# Reshaping a minibinder for a UPF0102 protein

The surface this binder covers is an exposed strand edge, flanked by a helix and loops, on the UPF0102 protein AUR04nite_35040 from Micrococcaceae. The 66-residue binder lays its second strand along that edge, backbone to backbone, with two of its helices alongside.

Target: MSKTEQQLLGDRGEQAATDFLRQRGYTILDRNWRCKSGELDLIVQDAVGRYIGVEVKTRSSKRYGTGFEAVNSAKYRRLQRLMILWGKSHQTYIAQVRIDVVEVYVLVQGGIVIEHLEDVRS

Starting binder: DAYAALVRLAEDLPDGRYLRIAEDGRRSMWFRPFKGLRDRATVEAVAREVYEAFEEIMRERERRRR

Structure prediction before any mutation:
Amino acid sequence: MSKTEQQLLGDRGEQAATDFLRQRGYTILDRNWRCKSGELDLIVQDAVGRYIGVEVKTRSSKRYGTGFEAVNSAKYRRLQRLMILWGKSHQTYIAQVRIDVVEVYVLVQGGIVIEHLEDVRS
Amino acid sequence: DAYAALVRLAEDLPDGRYLRIAEDGRRSMWFRPFKGLRDRATVEAVAREVYEAFEEIMRERERRRR
């Protein structure tokens, strides 16, 4: 897969995840937030006001269907820290960080399969 | 089963909505059909691809269990 195709796939995956989360009742607060310590794919809020960081992983059926690496303890702690930093830069106190993973599987026939993993932990 | 259910659902579903096809605790799987899901040959091809994606996800889950 070319670099341009990989970038386009990632963009499709992120948009699919955004649309999915909106359909499920989440509010999209930010996308592709970056700071010196790293980046967050999506920051959303559920109906009861909980702040959730969402890691988006996109796969194409054109490859052997290898799974994306699960969020390990180190990555979880980094995402948790990034959520705290996001809160500070937006004058928002986040009492409890929740991290979700949305895996997007783009099918050859054009359909989308999503796996949503809520509240992943190390 | 999931294959037969997907074929039936795809024939009557509105475009753009994500439909829950599986759930296990904090994990859920969803499918978004597309406009071309109106003829049997296309539905069967999509159903096969969805099934293959599901099998791959389940295989990955088995690799990650303790």

Every structure and outcome here comes from computation, not from an assay. Each trial changes binder residues in the baseline, the best design so far.

## Trial 1: S28G, M29T, R32G, A53R

On the pairing strand, S28 and R32 make backbone hydrogen bonds, while M29 and R32 rest on target E115 and I112. Helical A53 has no steady contact. What happens if the strand's side chains shrink and A53 grows?

The variant scores below the baseline. R53 reaches target S61, Y105 and V113, and the backbone bonds survive, but the strand packs less. Two flexible glycines may also destabilize it.

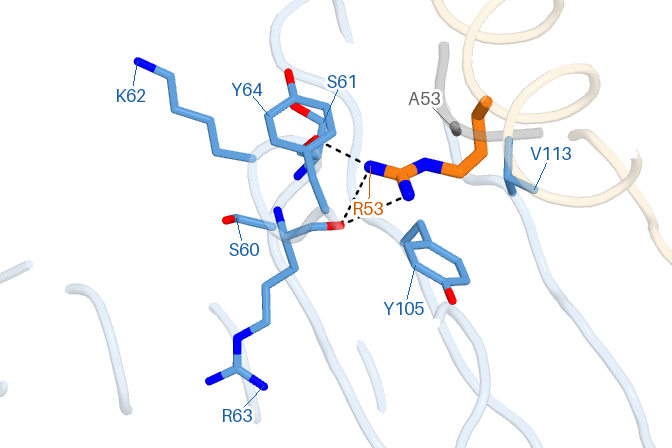
A53R near target S61, Y105 and V113, with the old side chain gray, the new one orange and target residues blue. Each close-up shows one of several predicted models, with close polar atoms joined by dashes; only those that persist from model to model count as bonds in the text.

## Trial 2: Y18W, V50L

Loop residue Y18 lies against target F20, I112 and I114 and hydrogen-bonds to the A16 backbone. V50, in the second helix, touches target V113. Does extra bulk matter here?

It makes little difference, and the baseline stays. W18 exchanges the A16 bond for broader packing, perhaps an even trade, while L50 only grazes the target.

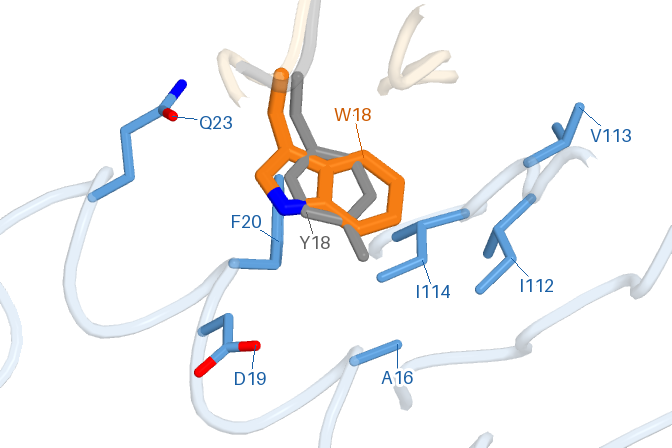
Y18W among target A16, F20, Q23, I112 and I114.

## Trial 3: W30L, F31W, R32W

Along the strand, W30 covers target F20, R24 and I114, F31 brushes L107 and V113, and R32 leans on I112. How does rearranging the large rings play out?

Predicted binding is worse. No reliable pose emerges, so contacts cannot identify the cause.

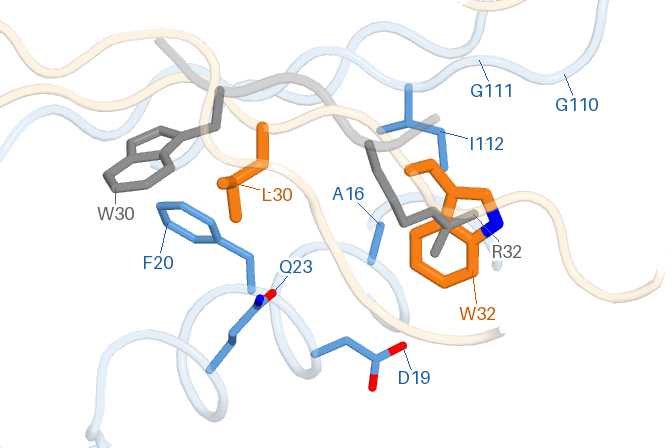
W30L and R32W near target D19, F20, Q23 and I112.

## Trial 4: F31W, V46Q, I57M

F31 makes only glancing contact, V46 in the second helix touches target Q109, and I57 in the third hardly reaches E115. What do longer side chains do?

This design scores above the baseline and replaces it, carrying all three changes forward. W31 hydrogen-bonds to the backbone of target G110, Q46 rests against G110, and flexible M57 meets Y64 and Y105. Added reach probably helps, though no single change can take the credit.

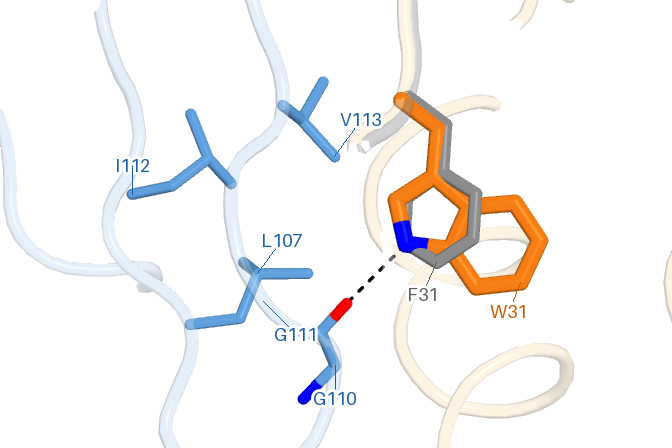
F31W beside target L107, G110 and V113.

## Trial 5: R26A, E49D, E56M, R64N

Loop residue R26 pairs with the backbone of target E118, and E49 bonds to the V108–G110 backbone. In the third helix, E56 touches target Y64 and R64 forms a salt bridge with E69. How much do these charged side chains contribute?

The variant scores level with the baseline, which stays. A26 keeps the pairing, D49 still bonds to target Q109, and M56 still touches Y64. N64 loses contact, suggesting that its salt bridge is dispensable.

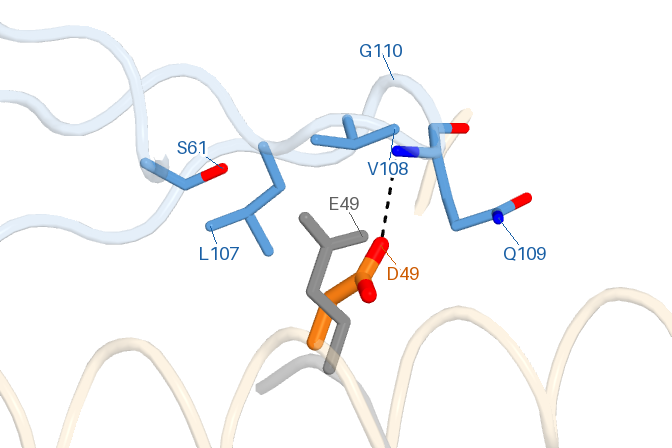
E49D beside target L107, V108, Q109 and G110.

## Trial 6: E49R, E60I

E49 holds the target's V108–G110 loop, while E60, in the third helix, touches G65 near negative E69. What follows from replacing both acids?

Predicted binding is about the same, and neither change is kept. R49 bonds to target V108 and Q109, and I60 still touches G65. Reaching the loop may matter more than the sign of the charge.

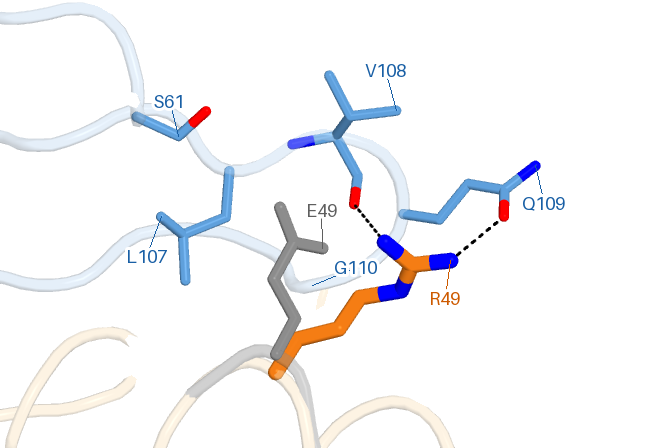
E49R beside target V108, Q109 and G110.

## Trial 7: W30Q, R32A, M57V

W30 covers target F20 and R24, R32 rests on I112, and M57 meets Y64 and Y105. Will smaller residues serve?

The design is predicted to bind worse. Backbone pairing persists, but Q30 loses target R24, A32 loses its packing on I112, and V57 barely reaches Y64. Thinner coverage is the likely cost.

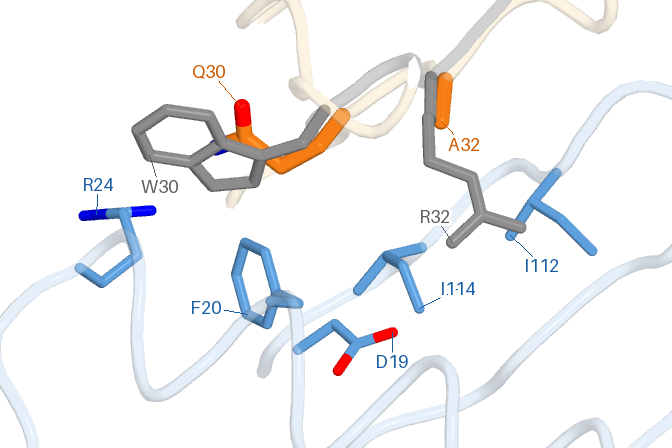
W30Q and R32A near target F20, R24, I112 and I114.

## Trial 8: W31F, E49K, E56A

W31 and E49 both hydrogen-bond to the target loop around G110, and E56 touches Y64. Where do these replacements leave the design?

It scores below the baseline. Phenylalanine lacks tryptophan's ring NH and cannot make its bond, while K49 and A56 have no lasting contacts. Releasing the loop at two points probably hurts.

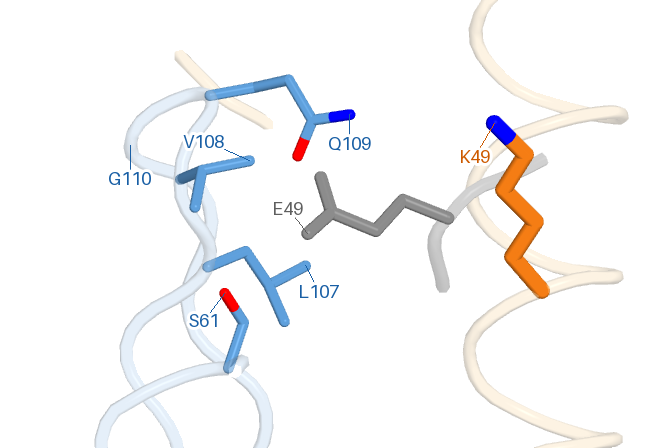
E49K near target L107, V108, Q109 and G110.

## Trial 9: Y18F, S28L, Q46M, V50F

Y18 bonds to target A16, S28 pairs with H116, and Q46 and V50 touch G110 and V113. What does a more hydrophobic face do?

The prediction is for worse binding. L28, M46 and F50 merely keep their old partners. F18 still packs but has no hydroxyl for target A16, and binder R32 slips off I112. Trial 2 tolerated both losses, so the contacts leave the drop unexplained.

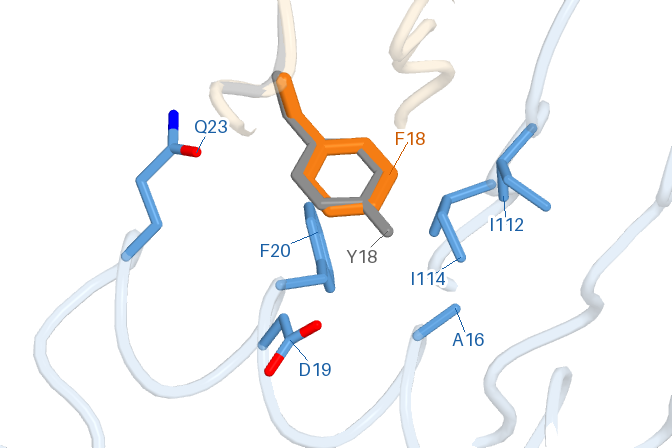
Y18F among target A16, D19, F20, Q23 and I114.

## Trial 10: R26Q, R27D, E60D

R26 pairs with target E118, strand residue R27 forms a salt bridge with E115, and E60 touches G65. How does a shift toward negative charge fare?

It scores below the baseline. Q26 loses the pairing and D27 the salt bridge, while D60 keeps its contact. An acid at 27 probably suits this acidic stretch of the target poorly.

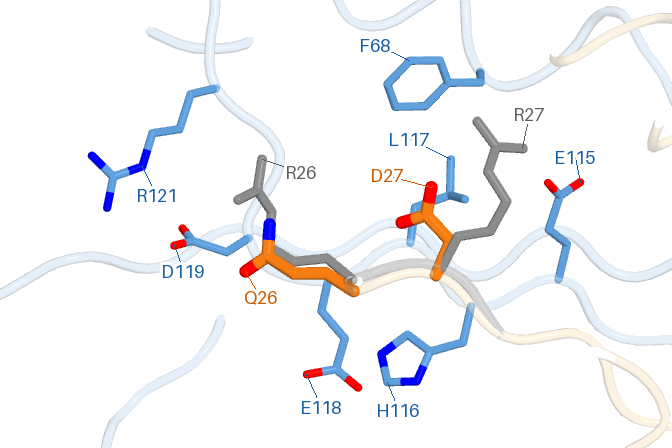
R26Q and R27D near target E115, L117, E118 and D119.

## Trial 11: R32W, P33Y, Q46N

R32 rests on target I112, the loop residue P33 skims G110 and G111, and Q46 touches G110. What comes of two added rings and a shorter amide?

The variant is predicted to bind worse. W32 only repeats arginine's contacts, Y33 finds no partner, and N46 falls short. Binder Y18 also loses target A16 and I112, possibly through crowding by W32.

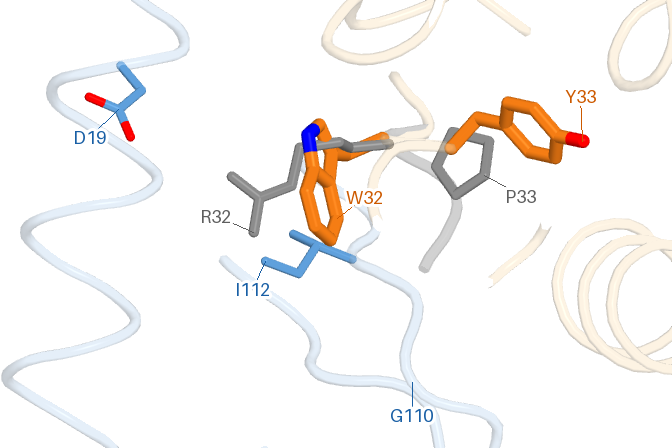
R32W and P33Y near target D19, G110 and I112.

## Trial 12: W30Y, W31F, Q46R, M57I

W30 covers target F20 and R24, W31 and Q46 engage G110, and M57 meets Y64 and Y105. Are these side chains interchangeable with the new ones?

Together, the changes score below the baseline. Y30 and I57 preserve their contacts and R46 bonds to target Q109, but F31 again lacks the G110 bond, making it a plausible cause.

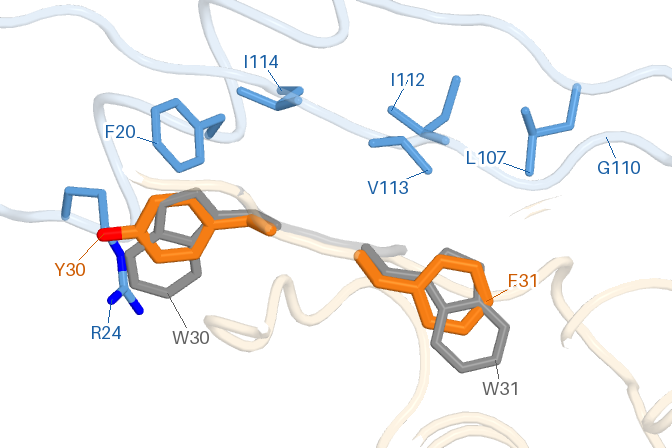
W30Y and W31F near target F20, R24, G110 and V113.

## Trial 13: A45G, V50L

In the second helix, A45 grazes target Q109 and V50 touches V113. Does a methyl group less at one and a carbon more at the other register?

Predicted binding hardly moves, so the baseline stands. G45 loses contact and L50 makes only a faint one, suggesting that neither position bears much load.

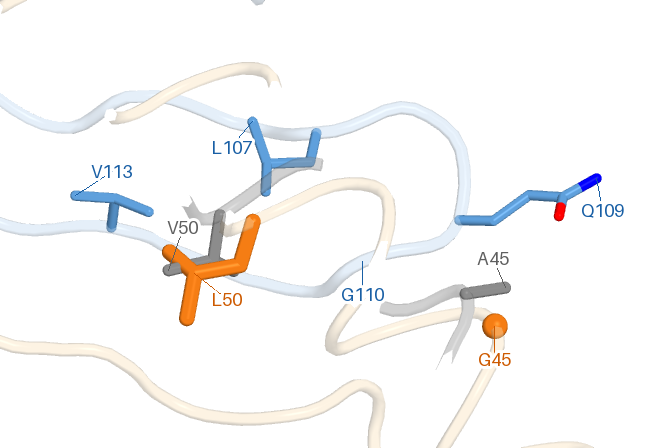
V50L and A45G near target L107, Q109 and V113.

## Trial 14: A45V, E56D

A45 sits at the edge of target Q109, and E56 rests on Y64. What if the first grows and the second shortens?

The two designs score alike, and the baseline is retained. V45 packs against target Q109 while D56 lets go of Y64. Both contacts may be minor, or they may cancel.

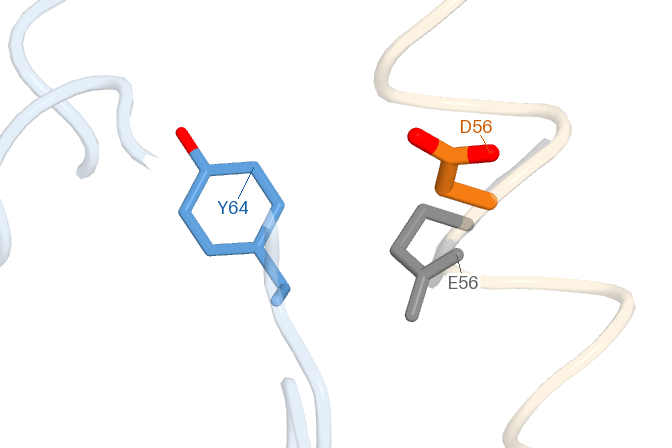
E56D beside target Y64.

## Trial 15: Y18I, W30L, F34S, E56V

Y18 and W30 share target F20, loop residue F34 brushes G111, and E56 touches Y64. Can nonaromatic residues stand in for three rings?

This variant scores below the baseline. S34 gains a bond to the target G111 backbone, but I18 loses A16, I112 and I114, L30 loses R24, and V56 hardly touches Y64. Broad rings likely cover the patch around F20 better.

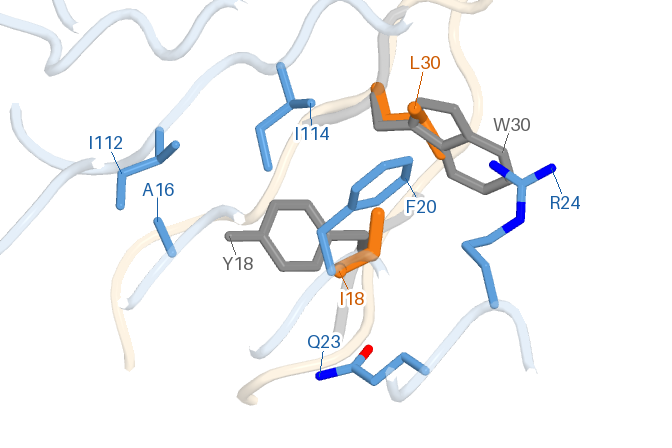
W30L and Y18I near target F20, R24, I112 and I114.

## Trial 16: R27E, E49D, A53D

R27 forms a salt bridge with target E115, E49 holds the V108–G110 loop, and A53 now touches Y64. What happens with acids at all three?

Predicted binding is far worse, with no dependable pose. Since trial 5 tolerated D49, the likelier causes are E27 facing target E115 and D53 placing a charge against an aromatic surface.

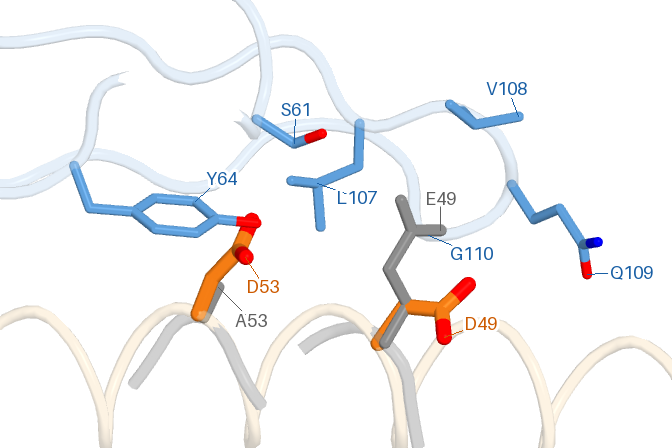
E49D and A53D laid onto the baseline's pose, near target S61, Y64, V108 and Q109.

## Trial 17: A53V, M57I

A53 touches target Y64, and M57 lies against Y64 and Y105. How do branched hydrophobic residues fit here?

They score above the baseline, and both are carried forward. V53 packs on target Y105 and V113, I57 keeps Y105, and binder E49 regains a bond to S61. Valine plausibly fills this nonpolar patch better, although it is not tested alone.

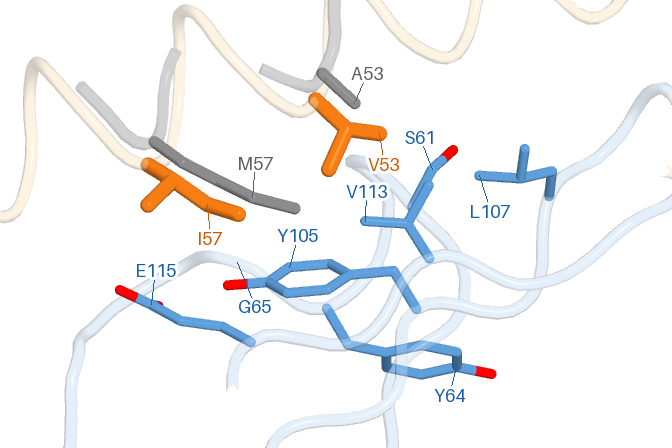
A53V and M57I near target Y64, Y105 and V113.

## Trial 18: Y3F, M29T, W30Y, I57K

Y3, in the first helix, has no steady contact. M29 touches target V113, W30 covers F20, R24 and I114, and I57 rests on Y105. What does a more polar interface do?

The design is predicted to bind better, and all four changes are kept. T29 hydrogen-bonds to target E115 and K57 forms a salt bridge with it. Y30 retains F20 and R24, and F3 stays out of contact. Binder R27 gains a salt bridge to target E103, while F54 settles on Y64 and Y105. Satisfying the acids while keeping the tyrosines covered may explain the gain.

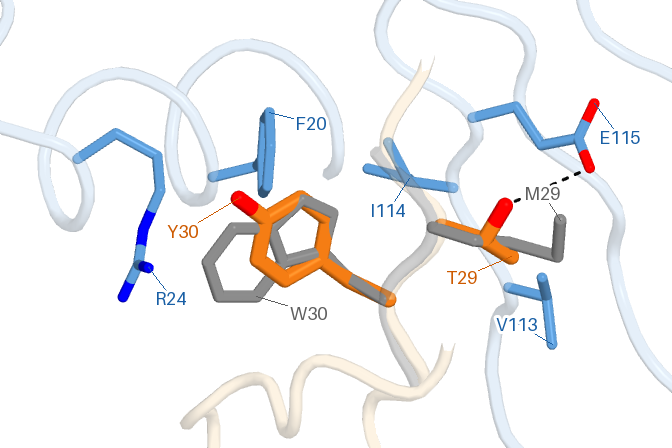
W30Y and M29T near target F20, R24, I114 and E115.

## The resulting design

Trial 18 gives the best design overall, with a confidently modelled interface and a score far above the start.

Final binder: DAFAALVRLAEDLPDGRYLRIAEDGRRSTYWRPFKGLRDRATVEAQAREVYEVFEEKMRERERRRR

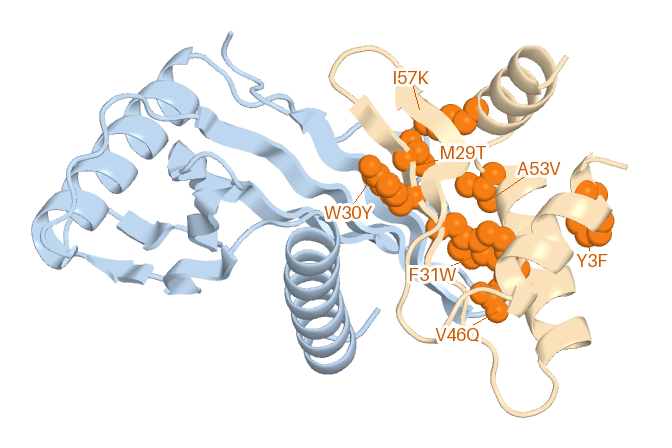
The whole final complex, with the target pale blue, the binder pale orange and side chains that differ from the start as orange spheres.

## What this target wants

The predictions favor a binder whose positions 26, 28, 30 and 32 pair with the backbone of target E118, H116, I114 and I112. Around target F20, they favor large aromatics at binder 18 and 30. Tryptophan is preferred at 31, although in the final design it packs on target V113 instead of bonding to G110. Arginine remains the choice at 32.

Target E103 and E115 are best met by positive or hydrogen-bonding side chains, here R27, K57 and T29. Target Y64 and Y105 suit hydrophobic V53 and F54, and the V108–G110 loop suits polar residues that can reach it, such as Q46 and E49. Binder positions 45, 56, 60 and 64 appear more forgiving.

The predictions argue against acids at 27, charge at 53, glycines in the pairing strand, a return to phenylalanine at 31, and loss of the rings at 18 and 30. Because changes are always tested in groups, each preference remains an inference.